# Reading a nanobody interface, substitution by substitution

A helical tryptophan stands out at this site on a DUF596 domain-containing protein from Archangiaceae. In the starting model, two tryptophans and an arginine from a nanobody gathered around it, close to a pair of target aspartates. All structures here were predicted, and the outcomes were calculated from them rather than measured.

Target sequence: MNIDKALEDARTSWVKAGADSDIGLWWIADDVRQLKPDASEEEIRRETLRALQPLLSQGLLRAVNLLPGGAYHPWEGSVDEQLARIDSEWARLGRAPDLGDIVWFIGPESQERGRPSSR

Starting nanobody: QVQLVETGGGLVQPGGSLRLSCTASGFTFSEYSMNWVRQAPGKGLEWLSRISHDGDWTWYADSVKGRFTISRDNAKNTLYLQMNSLQPDDTAVYFCARGGLLLLLLLGVQDSWGQGTQVTVSS

Folding the sequences together gives this model.
């Protein structure tokens, strides 16, 4: 398997998921883990953050918390500060991120299109 | 209001197949991605698969990749999960869920999911 090609395909898939709806950190981490089955959790964390950096910097994904009722609350700070926060919170988990852990991401198209009102 | 109704569960022997359906109402189905999740006895929710709003993209958890196939028919407001090569560890209640925002809402909001359909794999 060409790992560089597989990572690029995964990044395309993540961007598509965020543009269509949203994508959680757990999903991205799990994809990286599947591409590197022998890596330690620390290595999986580092690789996940490295993959996220260009996506956040280019505005293809934006870090958010999901609030009750489905509203997004964007994270503040620089991309570097956001990655440092993810790194710190992930290390404190002491395990792989699970559904709903730490952070979710949305794409610009998900916000710019304006989701239909609940009405 | 959003309503999701899962059907097609049942008892099946190991190696068997089932096809689940999820009929949606109360929202424009074709505008949302859809997901399948499951909850085994005494366990937390496990995400299984997602399909984009138009069906062009599908995503699978590693545990079901190659065995399960998600699909949708937007004309019928219906989501499907074809499950093949079923094993005892697939025993769970299966739920469909709208969009990524609804994955968080599944944890505590009944309006975000249906009642589920029981799948039991046992000899």
């Amino acid at each position: 398997m060409n790992i560089d090609k597989a990572l690029e395909d995964a990044r395309t898939s993540w961007v598509k998921a965020g543009a269509d709806s949203d994508i959680g950190l757990w999903w991205i981490a799990d994809d990286v883990r599947q591409l590197k089955p022998d890596a330690s959790e620390e290595e999986i964390r580092r690789e996940t953050l490295r993959a996220l950096q260009p996506l956040l910097s280019q505005g293809l994904l934006r870090a958010v918390n999901l609030l009750p009722g489905g509203a997004y609350h964007p994270w503040e700070g620089s991309v570097d500060e956001q990655l440092a926060r993810i790194d710190s919170e992930w290390a404190r988990l002491g395990r792989a991120p699970d559904l709903g852990d730490i952070v979710w991401f949305i794409g610009p198209e998900s916000q710019e299109r304006g989701r239909p009102s609940s009405r | 209001q959003v309503q999701l109704v899962e059907t097609g569960g049942g008892l099946v022997q190991p190696g068997g197949s089932l096809r689940l359906s999820c009929t949606a109402s109360g929202f424009t189905f074709s505008e949302y991605s859809m997901n399948w999740v499951r909850q085994a006895p005494g366990k937390g929710l496990e995400w299984l698969s997602r399909i984009s709003h138009d069906g062009d993209w599908t995503w699978y958890a590693d545990s079901v990749k190659g065995r399960f196939t998600i699909s949708r028919d937007n004309a019928k407001n219906t989501l499907y999960l074809q499950m093949n090569s079923l094993q005892p560890d697939d025993t769970a209640v299966y739920f469909c869920a709208r969009g990524g925002l609804l994955l968080l809402l599944l944890l505590g909001v009944q309006d975000s999911w249906g009642q589920g359909t029981q799948v039991t794999v046992s000899s």

Each variant was built on the working design, the best one so far, and compared with it. Substitutions are always in the nanobody, whose binding loops are CDR1, CDR2 and CDR3. Numbering is sequential along each chain, with no antibody scheme applied.

## S33L

S33 in CDR1 only grazed target D20 and S21. With leucine there, computed binding went down. The leucine lay against both residues, the pose shifted, and nanobody L101 and L102 found new contacts. Its bulk probably nudged the nanobody out of a better fit.

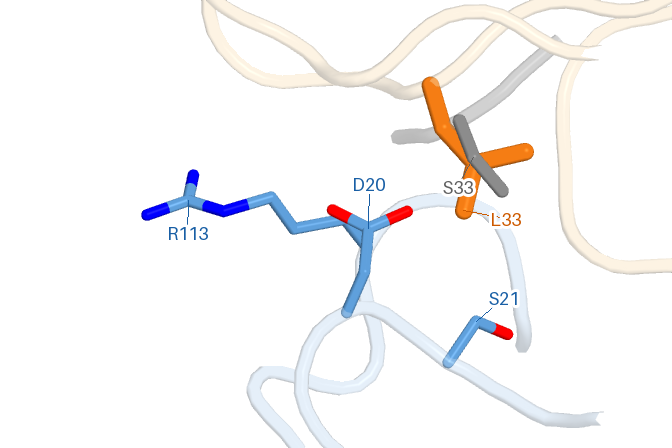
S33L beside target D20, S21 and R113, with the old side chain in gray, the new one in orange and target residues in blue. Throughout, dashed lines are the polar contacts of just the one model drawn; some don't hold up in repeat predictions, and the text doesn't count them.

## W59K

W59 in CDR2 hydrogen-bonded to target S13 and rested against K16, A17 and W27. Lysine was predicted to destabilize the complex. Of those partners it kept only W27, while adding a salt bridge to target D31. The charge pair apparently could not repay the loss of the broad ring.

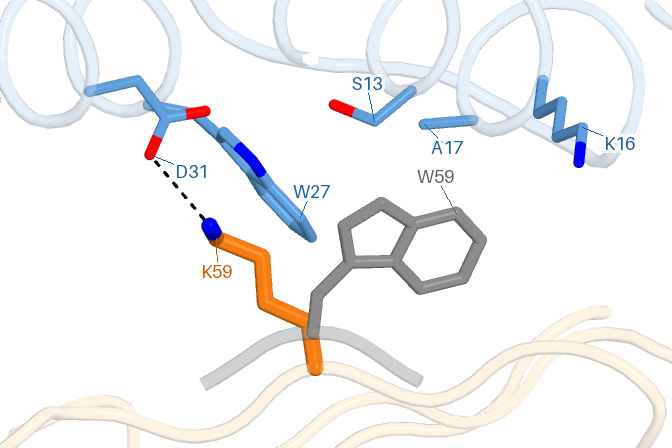
W59K among target S13, K16, A17, W27 and D31.

## H53E

H53 in CDR2 hydrogen-bonded to target D20 through both backbone and side chain. Glutamate was predicted to diminish binding sharply. No reliable pose emerged, but repulsion between the new carboxylate and D20 is a plausible cause.

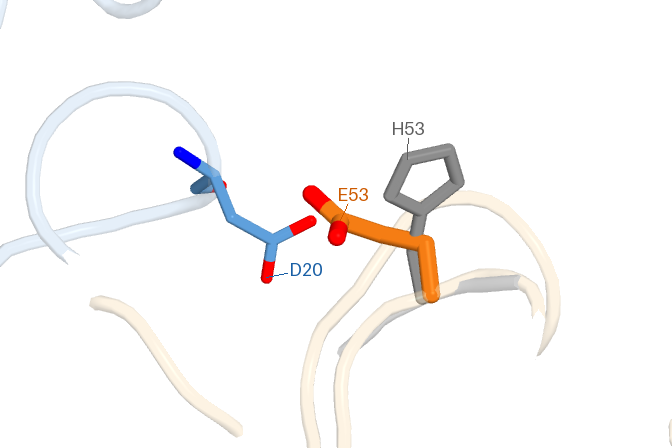
H53E laid onto the earlier pose, next to target D20.

## W57Q

W57 in CDR2 lay along a target helix, covering T12, S13 and K16. The modelled interaction got much weaker with glutamine, and the nanobody could not be placed with confidence. A smaller, polar side chain probably could not cover the same surface.

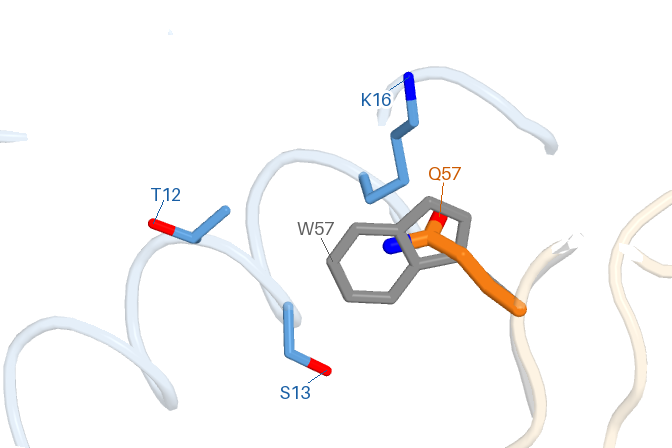
W57Q superimposed on the earlier pose, with target T12, S13 and K16.

## G100E + L101D

In CDR3, the backbone of G100 hydrogen-bonded to target S21, while L101 brushed target G70. Making both acidic was computed to be highly unfavorable, and the pose became uncertain. Negative charge near the target's aspartates or the loss of glycine's compactness could be responsible, but the two substitutions cannot be separated.

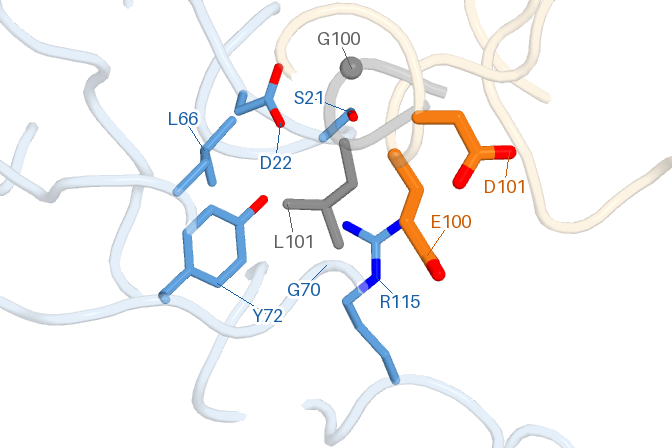
G100E + L101D laid onto the earlier pose, near target S21, D22, L66 and G70.

## E31D

E31 in CDR1 made only glancing contact with target P116. Shortening it to aspartate was predicted to boost binding, and this became the working design. The aspartate just reached target R113, which nanobody H53 now leaned against. Since the charge was unchanged, a better local fit may explain the gain, though the contacts offer thin evidence.

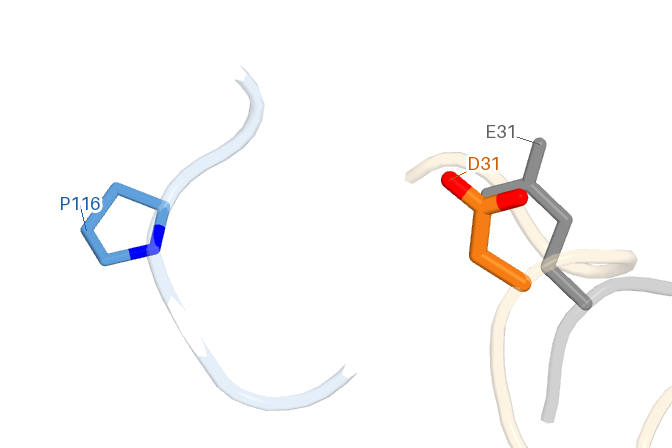
E31D shown with target P116.

## R50K + L103W

R50 in CDR2 formed a salt bridge with target D20, hydrogen-bonded to the backbones of A17 and D22, and pressed against A17 and W27. L103 in CDR3 sat on target L66 and W104. With lysine and tryptophan in their places, computed binding went down steeply, leaving no trustworthy pose. Lost hydrogen bonds, crowding by the larger ring, or both might be to blame.

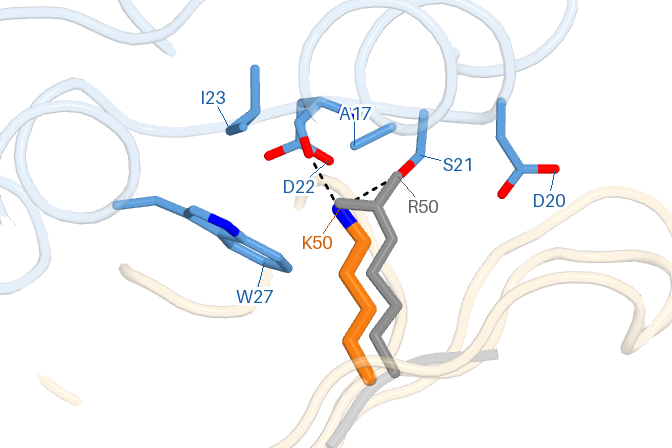
R50K, from this pair, with target A17, D20, D22 and W27.

## R50F

This variant changed only R50, exchanging its links to target A17, D20, D22 and W27 for an aromatic side chain. It was predicted to destabilize the complex severely, and the binding geometry was unresolved. Phenylalanine might still lie against W27, but its ring offers neither a positive charge nor hydrogen-bond donors, which this spot seems to need.

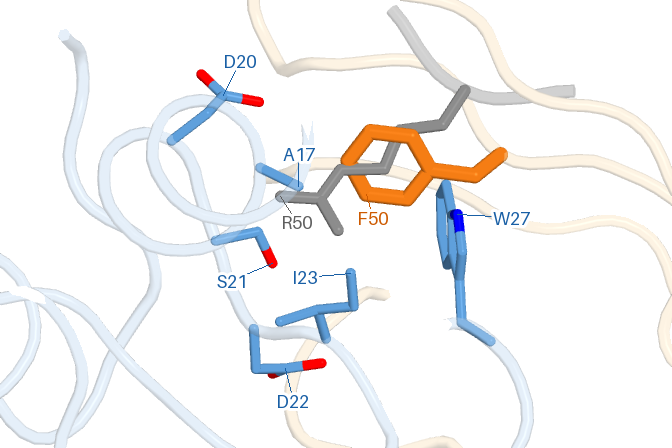
R50F amid target A17, D20, D22 and W27.

## S33D + R50K

In the working design, S33 hydrogen-bonded to target D20 and S21, beside the network that R50 formed with A17, D20 and D22. Aspartate and lysine together made the modelled interaction far weaker, with no dependable pose. The acid may have repelled D20, and lysine may be a poor stand-in for arginine's forked head, but neither was tested alone.

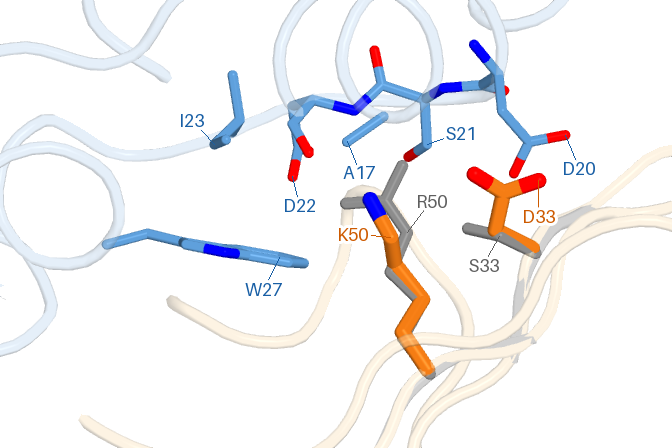
S33D + R50K overlaid on the earlier pose, with target A17, D20, S21, D22 and W27.

## L104P

L104 in CDR3 touched target P68 and G69. Proline was computed to be favorable and joined E31D in the working design. It kept the P68 contact, and nanobody G100 gained a backbone hydrogen bond to target D22, although R50 let go of target A17 and H53 of R113. Proline restricts the backbone, so it may have held the loop in a suitable shape.

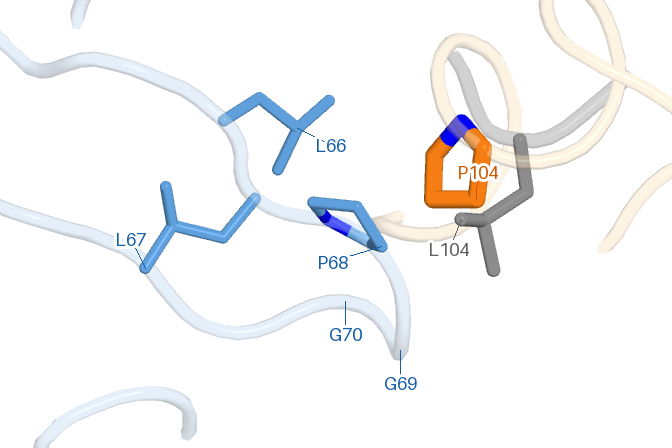
L104P alongside the target stretch from L66 to G70.

## W59K with E31D and L104P in place

W59 still bonded to target S13 and covered K16, A17 and W27. In this background, lysine was predicted to diminish binding greatly. It again touched W27 and paired with target D31, but nanobody W57 now slipped off S13 and K16, and R50 moved its salt bridge from D22 to D20. The ring of W59 may therefore help position its neighbors.

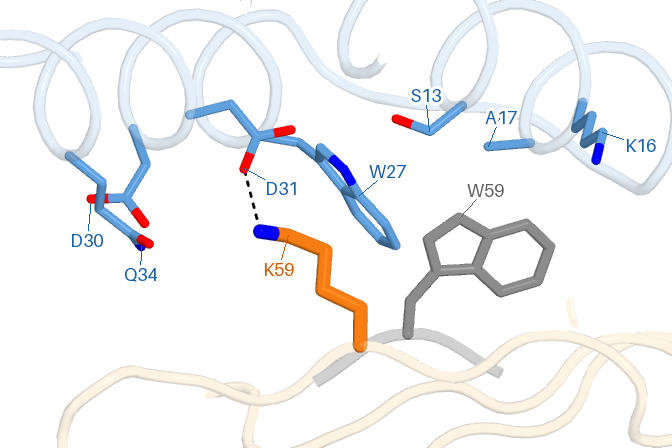
W59K with target S13, K16, A17, W27, D31 and Q34.

## H53K + L106Y

H53 still held its hydrogen bonds to target D20, and L106 in CDR3 rested on target L99. With lysine and tyrosine, computed binding went up substantially, and both entered the working design.

Y106 kept L99, reached target G100 and hydrogen-bonded to target D98. K53 retained only the backbone bond to D20 and sat near the like-charged target R113. Elsewhere, nanobody D56 formed a salt bridge with target K16, while L101 and V109 met target G69 and P68, respectively. Tyrosine's ring and hydroxyl look well suited to a greasy patch with an acidic edge, but no variant isolated either substitution.

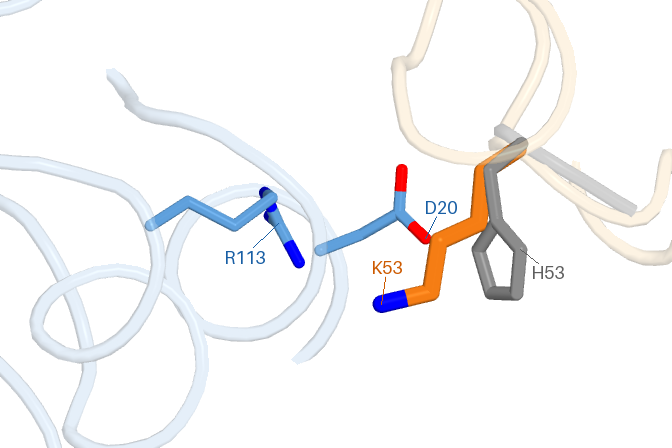
H53K, from this pair, with target D20 and R113.

## V109M

V109 in CDR3 leaned on target P68. Methionine left computed binding essentially unchanged, so valine stayed. The longer side chain met the same proline, suggesting that either hydrophobic residue can supply this contact.

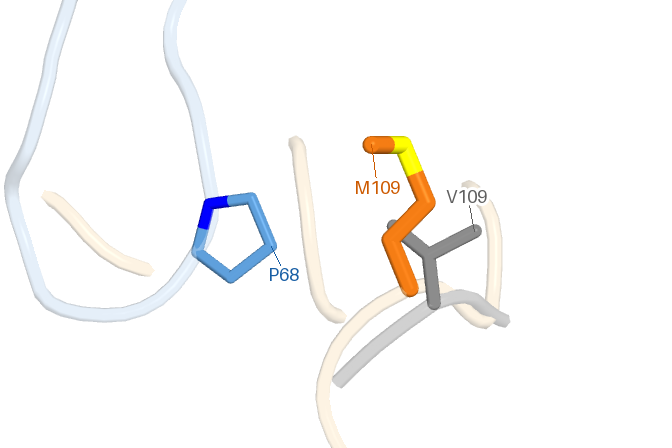
V109M next to target P68.

## G100N

Nanobody G100 hydrogen-bonded through its backbone to target D22. Asparagine was computed to be unfavorable. It lost that bond and merely skimmed target S21, D22, L66, G70 and Y72, while nanobody Q110 lost its bond to the backbone of target G69. Having no side chain probably lets glycine bring the loop closer.

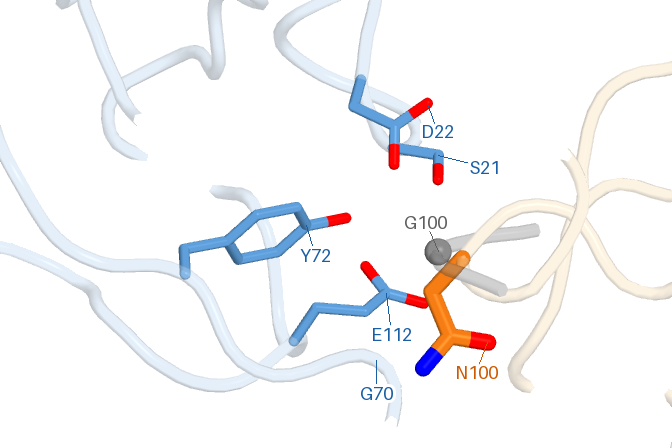
G100N with target S21, D22, G70 and Y72.

## L103E

L103 nestled among target L66, L99 and W104. The modelled interaction got much weaker when it became glutamate. Only the L66 contact survived there, nanobody P104 and V109 left target P68, and Y106 lost its bond to D98. Placing a charge in this hydrophobic patch likely unsettled much of CDR3.

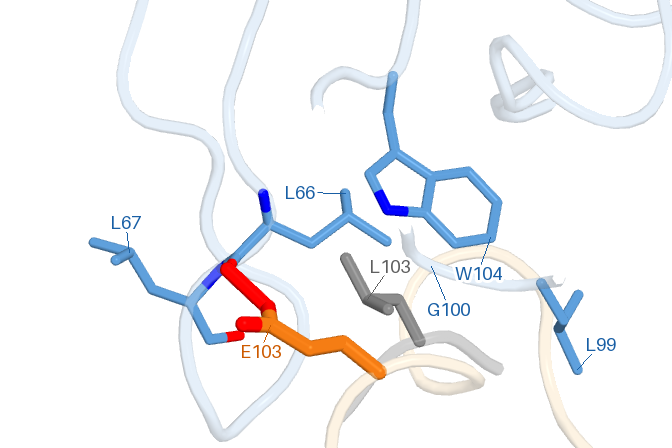
L103E among target L66, L67, L99, G100 and W104.

## W57Y

W57 spanned target T12, S13 and K16. Tyrosine was predicted to destabilize the complex markedly. It reached only K16, and the salt bridge from nanobody D56 to that lysine disappeared. Together with W57Q, this suggests that the helix needs the full breadth of tryptophan's double ring.

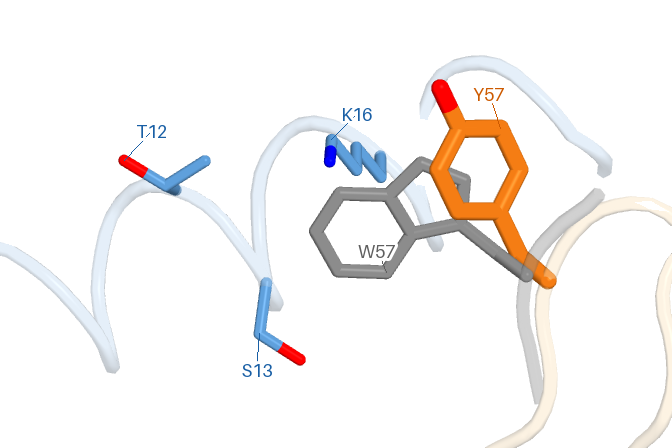
W57Y beside target T12, S13 and K16.

## W59Q

W59 bridged target S13, K16, A17 and W27. Glutamine sent computed binding far down and gave no credible pose. Its amide can hydrogen-bond, but like lysine it lacks the wide, flat surface that probably matters here.

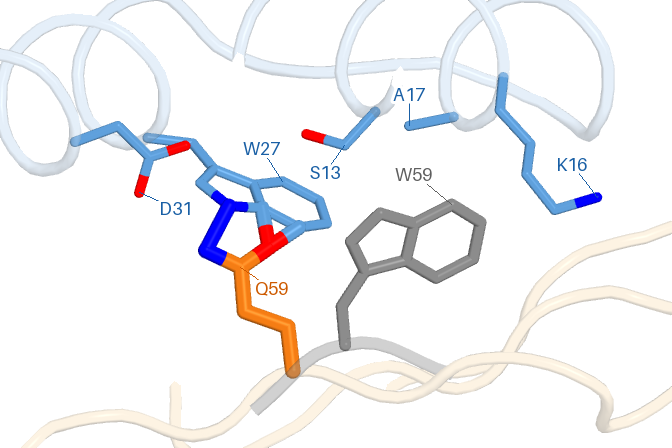
W59Q with target S13, K16, A17, W27 and D31.

## E31D + H53K + L104P + L106Y

The best design carried these four substitutions. Its interface was modelled with confidence, and its predicted binding was far stronger than that of the starting nanobody.

Final nanobody: QVQLVETGGGLVQPGGSLRLSCTASGFTFSDYSMNWVRQAPGKGLEWLSRISKDGDWTWYADSVKGRFTISRDNAKNTLYLQMNSLQPDDTAVYFCARGGLLLPLYLGVQDSWGQGTQVTVSS

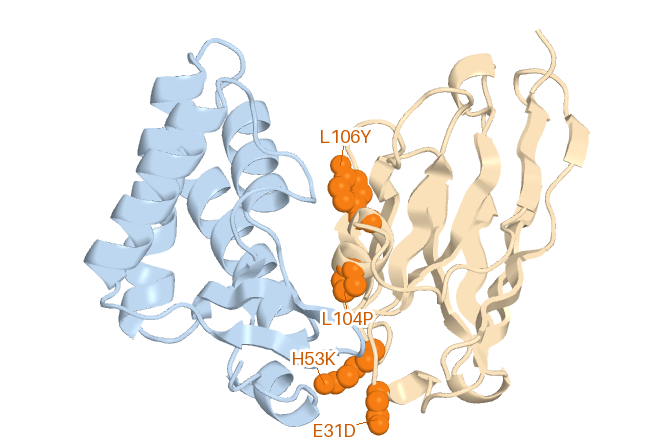
The whole final complex, with the target in pale blue, the nanobody in pale orange and the side chains that differ from the start as orange spheres.

## What this target wants from a binder

On the target's helical side, the predictions favor tryptophans at nanobody positions 57 and 59, covering T12, S13, K16, A17 and W27. They also favor arginine at 50, beside target D20, D22 and W27, and a small serine at 33. Position 53 kept its backbone bond to D20 as either histidine or lysine, and aspartate was preferred to glutamate at 31.

In CDR3, the predictions favor glycine at 100 for a close backbone approach, leucine at 103 in the hydrophobic patch, and proline at 104 against target P68. Tyrosine at 106 was favored in combination with lysine at 53, while position 109 accepted valine or methionine.

The models argue against shrinking either tryptophan, replacing R50, adding bulk at 33 or 100, and placing an acid against target D20 or within the patch formed by target L66, L99 and W104.